Substitutions in a minibinder against a Dokdonia porin family protein

The target is a porin family protein from uncultured Dokdonia sp.

Target sequence: MKKIILGAAIAVLTITGMNAQETTFGVKAGFSSASATVEAGGQDISASESGFFVGVVADFTVSDQFHVTPSALYTNIDDTGFLQIPVLGKYLIGEGGFNIQAGPQFNLILEETADDFSSLSVGLTGGFGYDFTEKFFAEAHYHLQLTNSFTGDGDITARTDFFNVGVGYRF

Starting binder sequence: MSLAELKEILEKLLDKLEAEEAELEEDEEEEDEEAAEARKAKKGYKSWEAKMLRMILRKLDKML

Modelled complex:
């Protein structure tokens, strides 16, 4: 009796996951380049630094070609930690493993921030991915910050954009 | 606005960030020493805003 109940519970959980959200989970890691831009008085200037990211991704199937993929990434740029949470729509192109992705991304600086700056930023992320196999994939993403990180006096805009290239494994 | 004026604005902003760090260090004397030291070590030396301004100011110096 207990083995039958356990087997039924496992089957229901599997079917529920497939029907409601047909979900896979994975990990990904790679290279990240951050580009900081400051704009004031008609001048803007950018500087960049690089690092790495590591994190997790959930992949929810919505239709045959469309998935929704939230991720939680720890991204380290020159010893500065960020939490990045992209929530991307993923569209499968053809049957060869190629996809394009786009959606909002939230970023949080994991250190205390100055009074004239916000630790939270929001923007848009786009990019593409390629499935080498059913389990291994690569991605390249560009994140454009839309919010202004500067909150102080003056007409100053501060933004940080990211370029992430990495690989992943889905369970 | 000129690049020299932009540099001056950003230098003043960086000075303000460093002053905020000094104020936080004074306030931390009222806290548990272990917690205050951990916070102090992380905030002042690894602020992305300060790093960003320093990177940008270094670039401005080369352009002038």
């Amino acid at each position: 009796m207990k083995k039958i109940i356990l087997g039924a519970a496992i089957a229901v959980l599997t079917i529920t996951g497939m029907n409601a959200q047909e979900t896979t989970f994975g990990v990904k890691a790679g290279f990240s380049s951050a580009s900081a831009t400051v704009e004031a008085g008609g001048q803007d200037i950018s500087a960049s630094e690089s690092g790495f990211f590591v994190g997790v991704v959930a992949d929810f199937t919505v239709s045959d070609q469309f998935h929704v993929t939230p991720s939680a990434l720890y991204t380290n740029i020159d010893d500065t930690g960020f939490l990045q949470i992209p929530v991307l729509g993923k569209y499968l192109i053809g049957e060869g493993g190629f996809n394009i992705q786009a959606g909002p991304q939230f970023n949080l600086i994991l250190e205390e921030t100055a009074d004239d700056f916000s630790s939270l930023s929001v923007g848009l992320t786009g990019g593409f991915g390629y499935d080498f196999t059913e389990k291994f994939f690569a991605e390249a993403h560009y994140h454009l910050q839309l919010t202004n990180s500067f909150t102080g006096d003056g007409d100053i805009t501060a933004r940080t954009d990211f370029f992430n290239v990495g690989v992943g494994y889905r369970f | 606005m000129s690049l020299a004026e932009l540099k001056e604005i950003l230098e003043k902003l960086l000075d303000k960030l460093e002053a905020e760090e000094a104020e936080l260090e004074e306030d931390e004397e009222e806290e548990d020493e272990e917690a205050a030291e951990a916070r102090k070590a992380k905030k002042g030396y690894k602020s992305w805003e300060a790093k960003m301004l320093r990177m940008i100011l270094r670039k401005l110096d080369k352009m002038l």

All structures and binding outcomes here are computational predictions, and none has been measured in an experiment.

Problem 1. The template, meaning the best design so far, is initially the starting binder. Estimate whether L17->V improves, impairs or maintains its binding.

Solution. It likely improves binding. In helix 1, L17 rests against target A114 and F117, whereas valine reaches only A114. Losing a contact does not explain the predicted gain, though a smaller side chain may fit better beside this target loop. V17 joins the template.

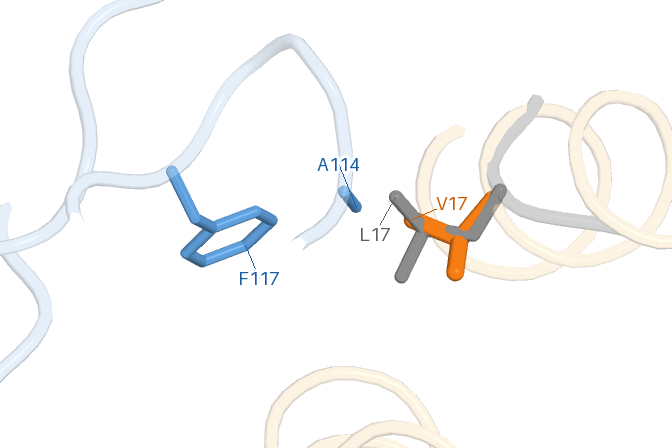
L17->V beside target A114 and F117, with the old side chain gray, the new one orange and target residues blue. In every panel, a dashed line is a polar contact in that particular model; the text counts only contacts that most of the models share.

Problem 2. Would you keep or drop the variant with E49->N and M63->Q?

Solution. Keep it; predicted binding improves. In helix 3, binder E49 lies against target T113, A114 and F117. Asparagine retains the latter two and hydrogen bonds to the A114 backbone. Binder M63 packs against target I45, which glutamine only grazes. Removing a negative charge near an acidic loop may help, but neither substitution is tested alone. Both enter the template.

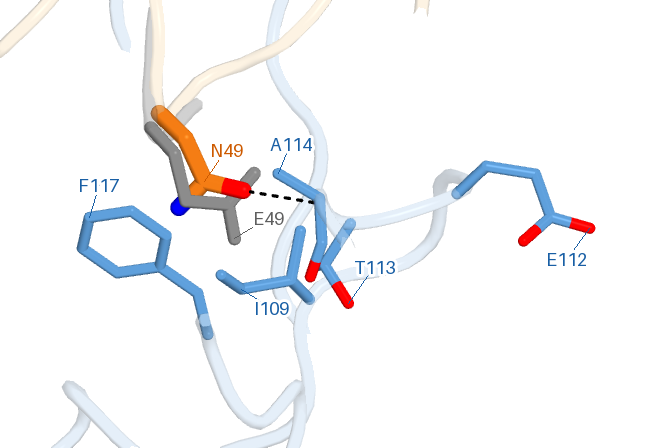
E49->N with target I109, E112, T113, A114 and F117.

Problem 3. Does the M55->Y variant outperform the template at binding?

Solution. No, it is predicted to underperform badly. In helix 3, M55 lightly brushes target A47, S48 and E49. Tyrosine instead hydrogen bonds to target D78, while binder N49 loses its hold on target A114. The rigid ring may displace the helix. M55 stays.

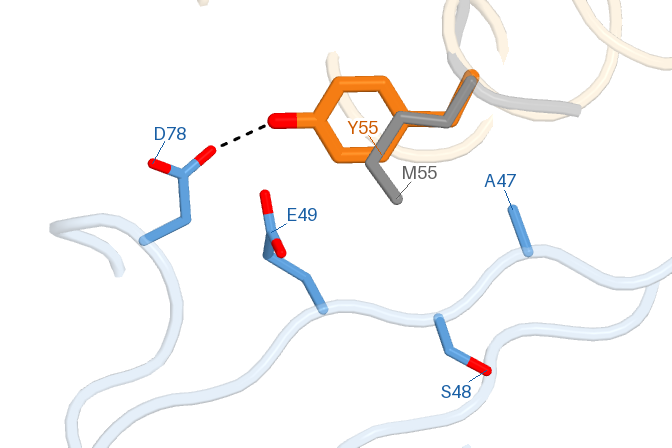
M55->Y with target A47, S48, E49 and D78.

Problem 4. Does E20->L leave binding unchanged?

Solution. No, predicted binding falls sharply. E20, in helix 1, hydrogen bonds to the backbone of target D115 despite their like charges. Leucine's side chain cannot make that bond, which may explain the loss, but the variant cannot be placed reliably on the target, so its contacts are unknown. The template is unchanged.

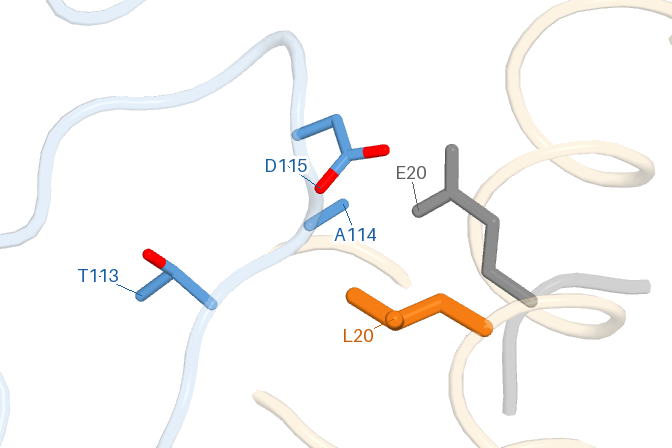
E20->L with target T113, A114 and D115.

Problem 5. Is binding preserved in the L13->W variant?

Solution. No, modeled binding is reduced. L13, in helix 1, sits against target F117 and F150. Tryptophan keeps both, reaches target V38 and I156 and hydrogen bonds to D116, yet binder N49 loses its contacts with target A114. Accommodating the large ring may cost more than it gains. L13 stays.

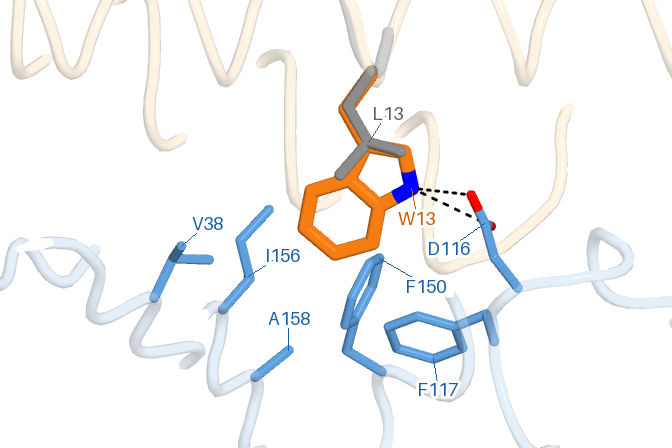
L13->W with target V38, D116, F117, F150, I156 and A158.

Problem 6. Estimate whether E21->I improves, impairs or maintains binding.

Solution. It is predicted to improve binding by a large margin. E21, in helix 1, has no lasting target contact, whereas isoleucine packs against target A114. Binder V17 and L53 also gain contact with target F117. Exchanging an acid for a hydrophobic side chain plausibly lets the helix settle against this acidic loop's nonpolar parts. I21 joins the template.

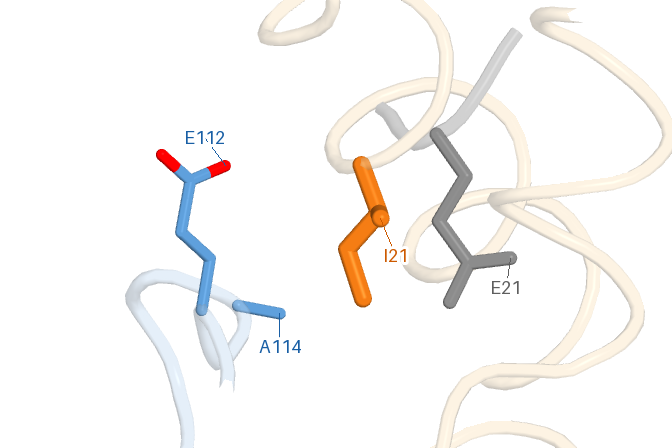
E21->I with target E112 and A114.

Problem 7. Would you keep or drop the variant with E20->N and L24->K?

Solution. Keep it; computed binding improves. N20 preserves the hydrogen bond to the target D115 backbone, adds one to its side chain and removes the like-charge pairing. Further along helix 1, L24 simply rests on target E112, while lysine adds salt bridges to E112 and D115 and a hydrogen bond to the T113 backbone. Both appear to suit the acidic loop, though this step cannot separate their effects. Both enter the template.

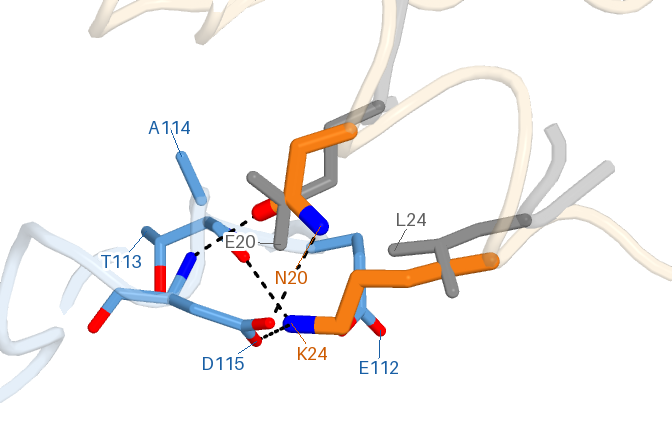
E20->N and L24->K with target E112, T113, A114 and D115.

Problem 8. Does the M1->D variant outperform the template at binding?

Solution. No, it is expected to underperform. At the binder's N terminus, M1 packs against target G41 and makes backbone hydrogen bonds to G41 and Q43. Aspartate holds no steady contact, so the loss of this anchor probably contributes. M1 stays.

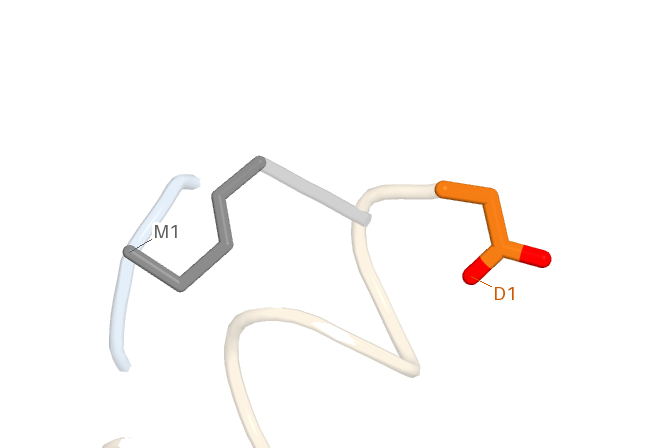
M1->D, with the old binder laid onto the new pose and no target residue near enough to draw.

Problem 9. Do K24->Q and I56->L together leave binding unchanged?

Solution. Yes, predicted binding is about the same. Glutamine gives up the salt bridges but hydrogen bonds to target D115 and the T113 backbone. In helix 3, L56 keeps isoleucine's contacts with target V38, I45 and S46 and adds A47. The substitutions may each be neutral or may offset one another. Neither is adopted.

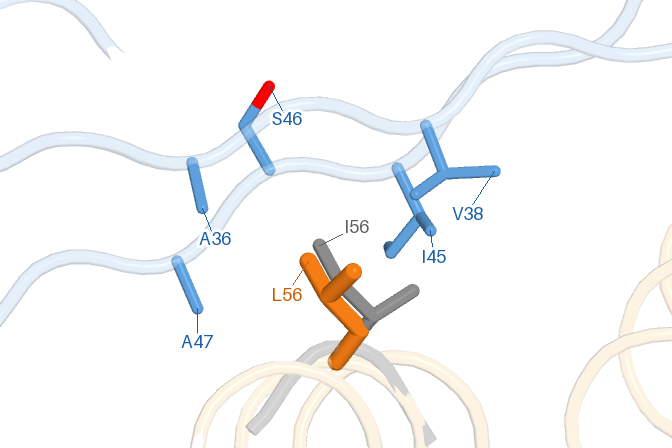
I56->L with target A36, V38, I45, S46 and A47.

Problem 10. Is binding preserved in the V17->W variant?

Solution. No, it is predicted to weaken. Tryptophan keeps valine's contacts with target A114 and F117, adds F150 and hydrogen bonds to D116. However, binder L13 loses target F117, and binder W48 and K51 lose hydrogen bonds. Together with step 1, this suggests that position 17 favors a compact side chain. V17 stays.

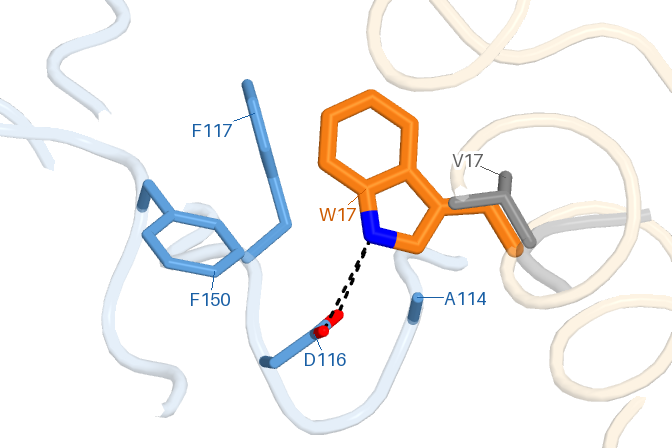
V17->W with target A114, D116, F117 and F150.

Problem 11. Estimate whether L3->V with K24->T improves, impairs or maintains binding.

Solution. The pair is expected to impair binding severely. Early in helix 1, L3 leans on target Q43, which valine scarcely reaches. T24 hydrogen bonds to target E112 but loses lysine's salt bridges and its bond to the T113 backbone. Shorter reach at either position could be responsible. Neither is adopted.

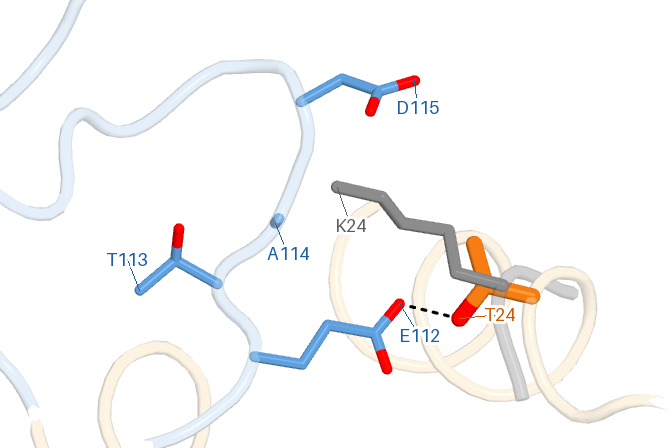
K24->T with target E112, T113, A114 and D115.

Problem 12. Would you keep or drop the G44->A variant?

Solution. Either way; modeled binding hardly shifts. Neither glycine nor alanine at this helix 2 position makes sustained contact with the target, which is consistent with the neutral result. The template retains G44.

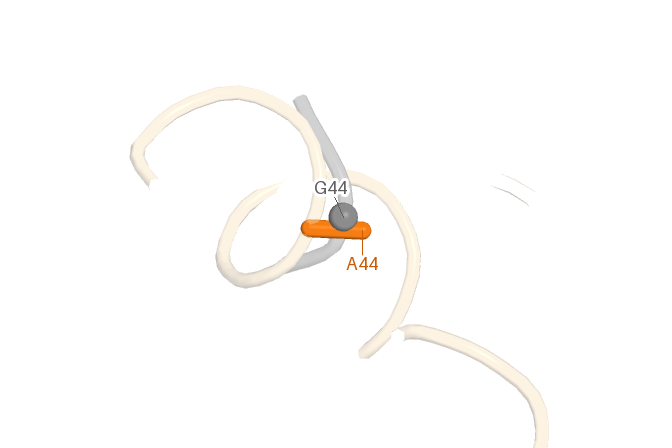
G44->A, with no target residue near enough to draw.

Problem 13. Does the variant with M1->I and S47->T outperform the template at binding?

Solution. No, it is computed to underperform. I1 preserves methionine's contacts with target G41 and Q43. Binder loop residue S47 only skims target E111, whereas threonine hydrogen bonds to E111 and the E112 backbone. Binder N49 and M55 lose some packing while I21 and I56 gain some, so the contacts offer no clear explanation. Neither substitution is adopted.

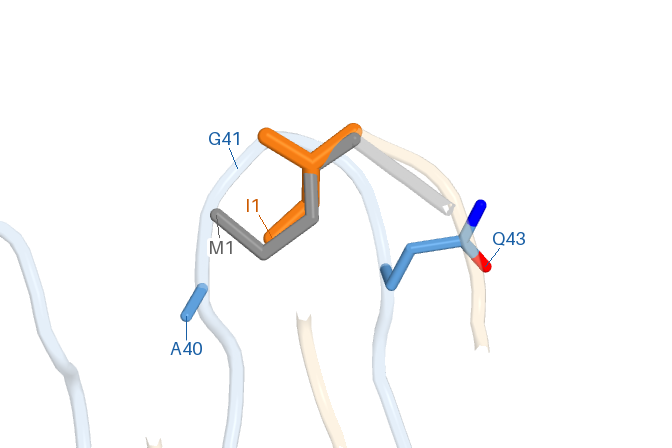
M1->I with target A40, G41 and Q43.

Problem 14. Does L6->F leave binding unchanged?

Solution. Yes, it is essentially unchanged in the prediction. L6, in helix 1, contacts target Q43, and phenylalanine also covers V38, A40 and I45. Meanwhile binder L10 loses target V38, and binder M55 loses target A47 and S48, so the ring may merely redistribute packing. L6 stays.

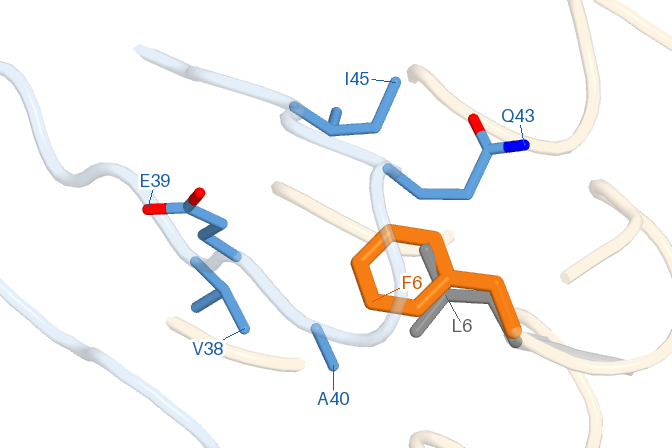
L6->F with target V38, E39, A40, Q43 and I45.

Problem 15. Is binding preserved in the variant with S2->Y and S47->V?

Solution. No, predicted binding is greatly reduced. Y2 packs against target Q43, which serine only brushes, but neighboring M1 loses its grip on target G41 and Q43. V47 trades a faint contact with target E111 for one with E112. The lost terminal anchor echoes step 8, although either substitution could contribute. Both are discarded.

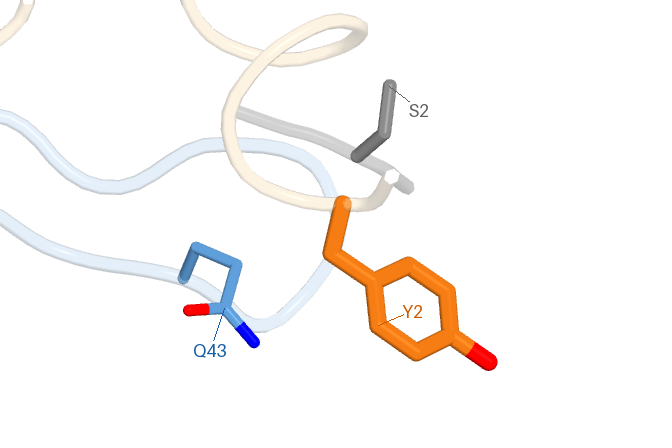
S2->Y with target Q43.

Problem 16. Estimate whether I9->F with K24->Y improves, impairs or maintains binding.

Solution. The pair is predicted to impair binding. In helix 1, F9 firms up isoleucine's marginal contact with target I156. Y24 still lies against target E112 and hydrogen bonds to D115, but lacks the salt bridges and the T113 backbone bond. Those losses are a plausible cause, though not an isolated one. Neither substitution is adopted.

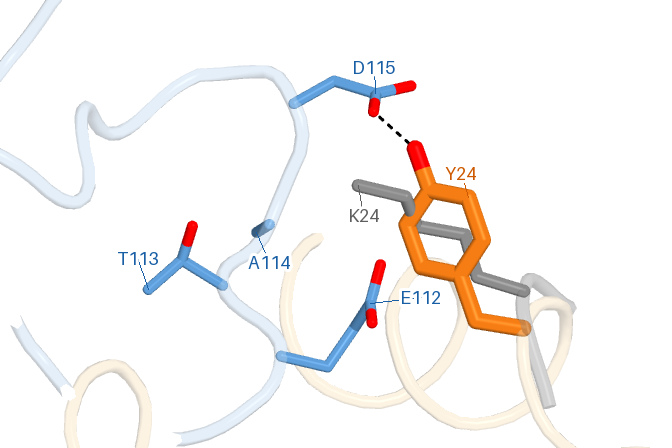
K24->Y with target E112, T113, A114 and D115.

Problem 17. Would you keep or drop the variant with L3->I and K59->Y?

Solution. Drop it; binding is expected to suffer. I3 has less contact with target Q43 than leucine does, and binder M1 loses its hydrogen bond there. In helix 3, K59 hydrogen bonds to the target S46 backbone and rests on A47, whereas tyrosine packs against I45 instead. Either lost bond could matter.

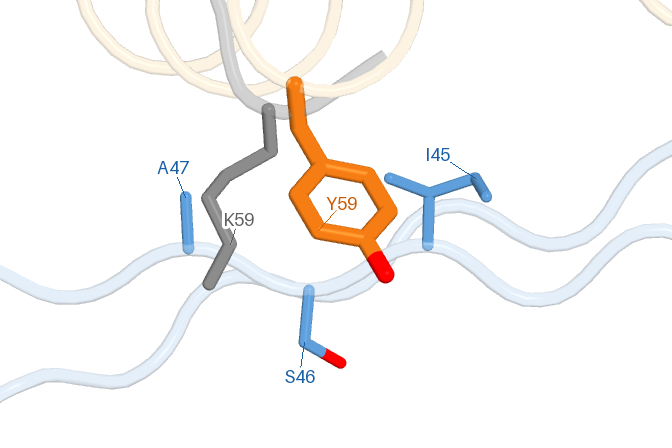
K59->Y with target I45, S46 and A47.

Problem 18. Does the K51->Q variant outperform the template at binding?

Solution. No, it is predicted to underperform. K51, in helix 3, hydrogen bonds to target T80 and the D78 backbone. Glutamine bonds only to D78. Lysine's length and positive charge probably suit this acidic turn better. K51 stays.

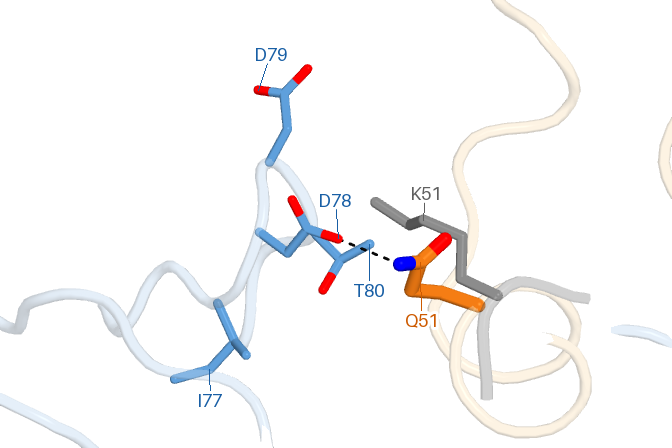
K51->Q with target I77, D78, D79 and T80.

The best design overall is the template from step 7, carrying L17->V, E20->N, E21->I, L24->K, E49->N and M63->Q. It is predicted to bind far better than the starting binder, with a confidently modeled interface.

Final binder sequence: MSLAELKEILEKLLDKVEANIAEKEEDEEEEDEEAAEARKAKKGYKSWNAKMLRMILRKLDKQL

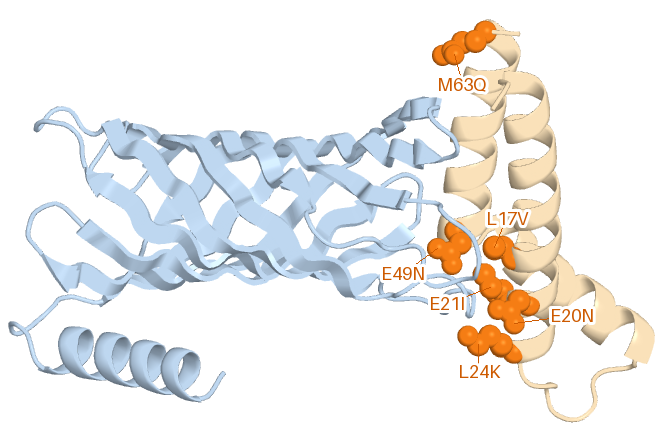
The whole final complex, with the target pale blue, the binder pale orange and side chains that differ from the start as orange spheres.

Along the target's acidic loop from E111 to F117, the predictions favor modestly sized hydrophobic side chains at binder positions 13, 17 and 21, covering target A114, F117 and nearby F150. Around them they favor neutral or positive polar partners: N20 and N49 bond to the loop's backbone, while K16 and K24 pair with its acids. The support for N20, K24 and N49 comes from paired substitutions, and glutamine at 24 is tolerated alongside L56.

Elsewhere, the favored model anchors binder M1 at target G41 and Q43, K51 at target D78 and T80, and K59 at the target S46 backbone. Hydrophobic binder residues L3, L6, L10, W48, M52, M55 and I56 cover the target's strands. The predictions disfavor tryptophan at 13 or 17, tyrosine at 55, leucine at 20, glutamine at 51 and an acid at 1 or 21, and they give little reason to add bulk that wins new contacts at the expense of existing ones.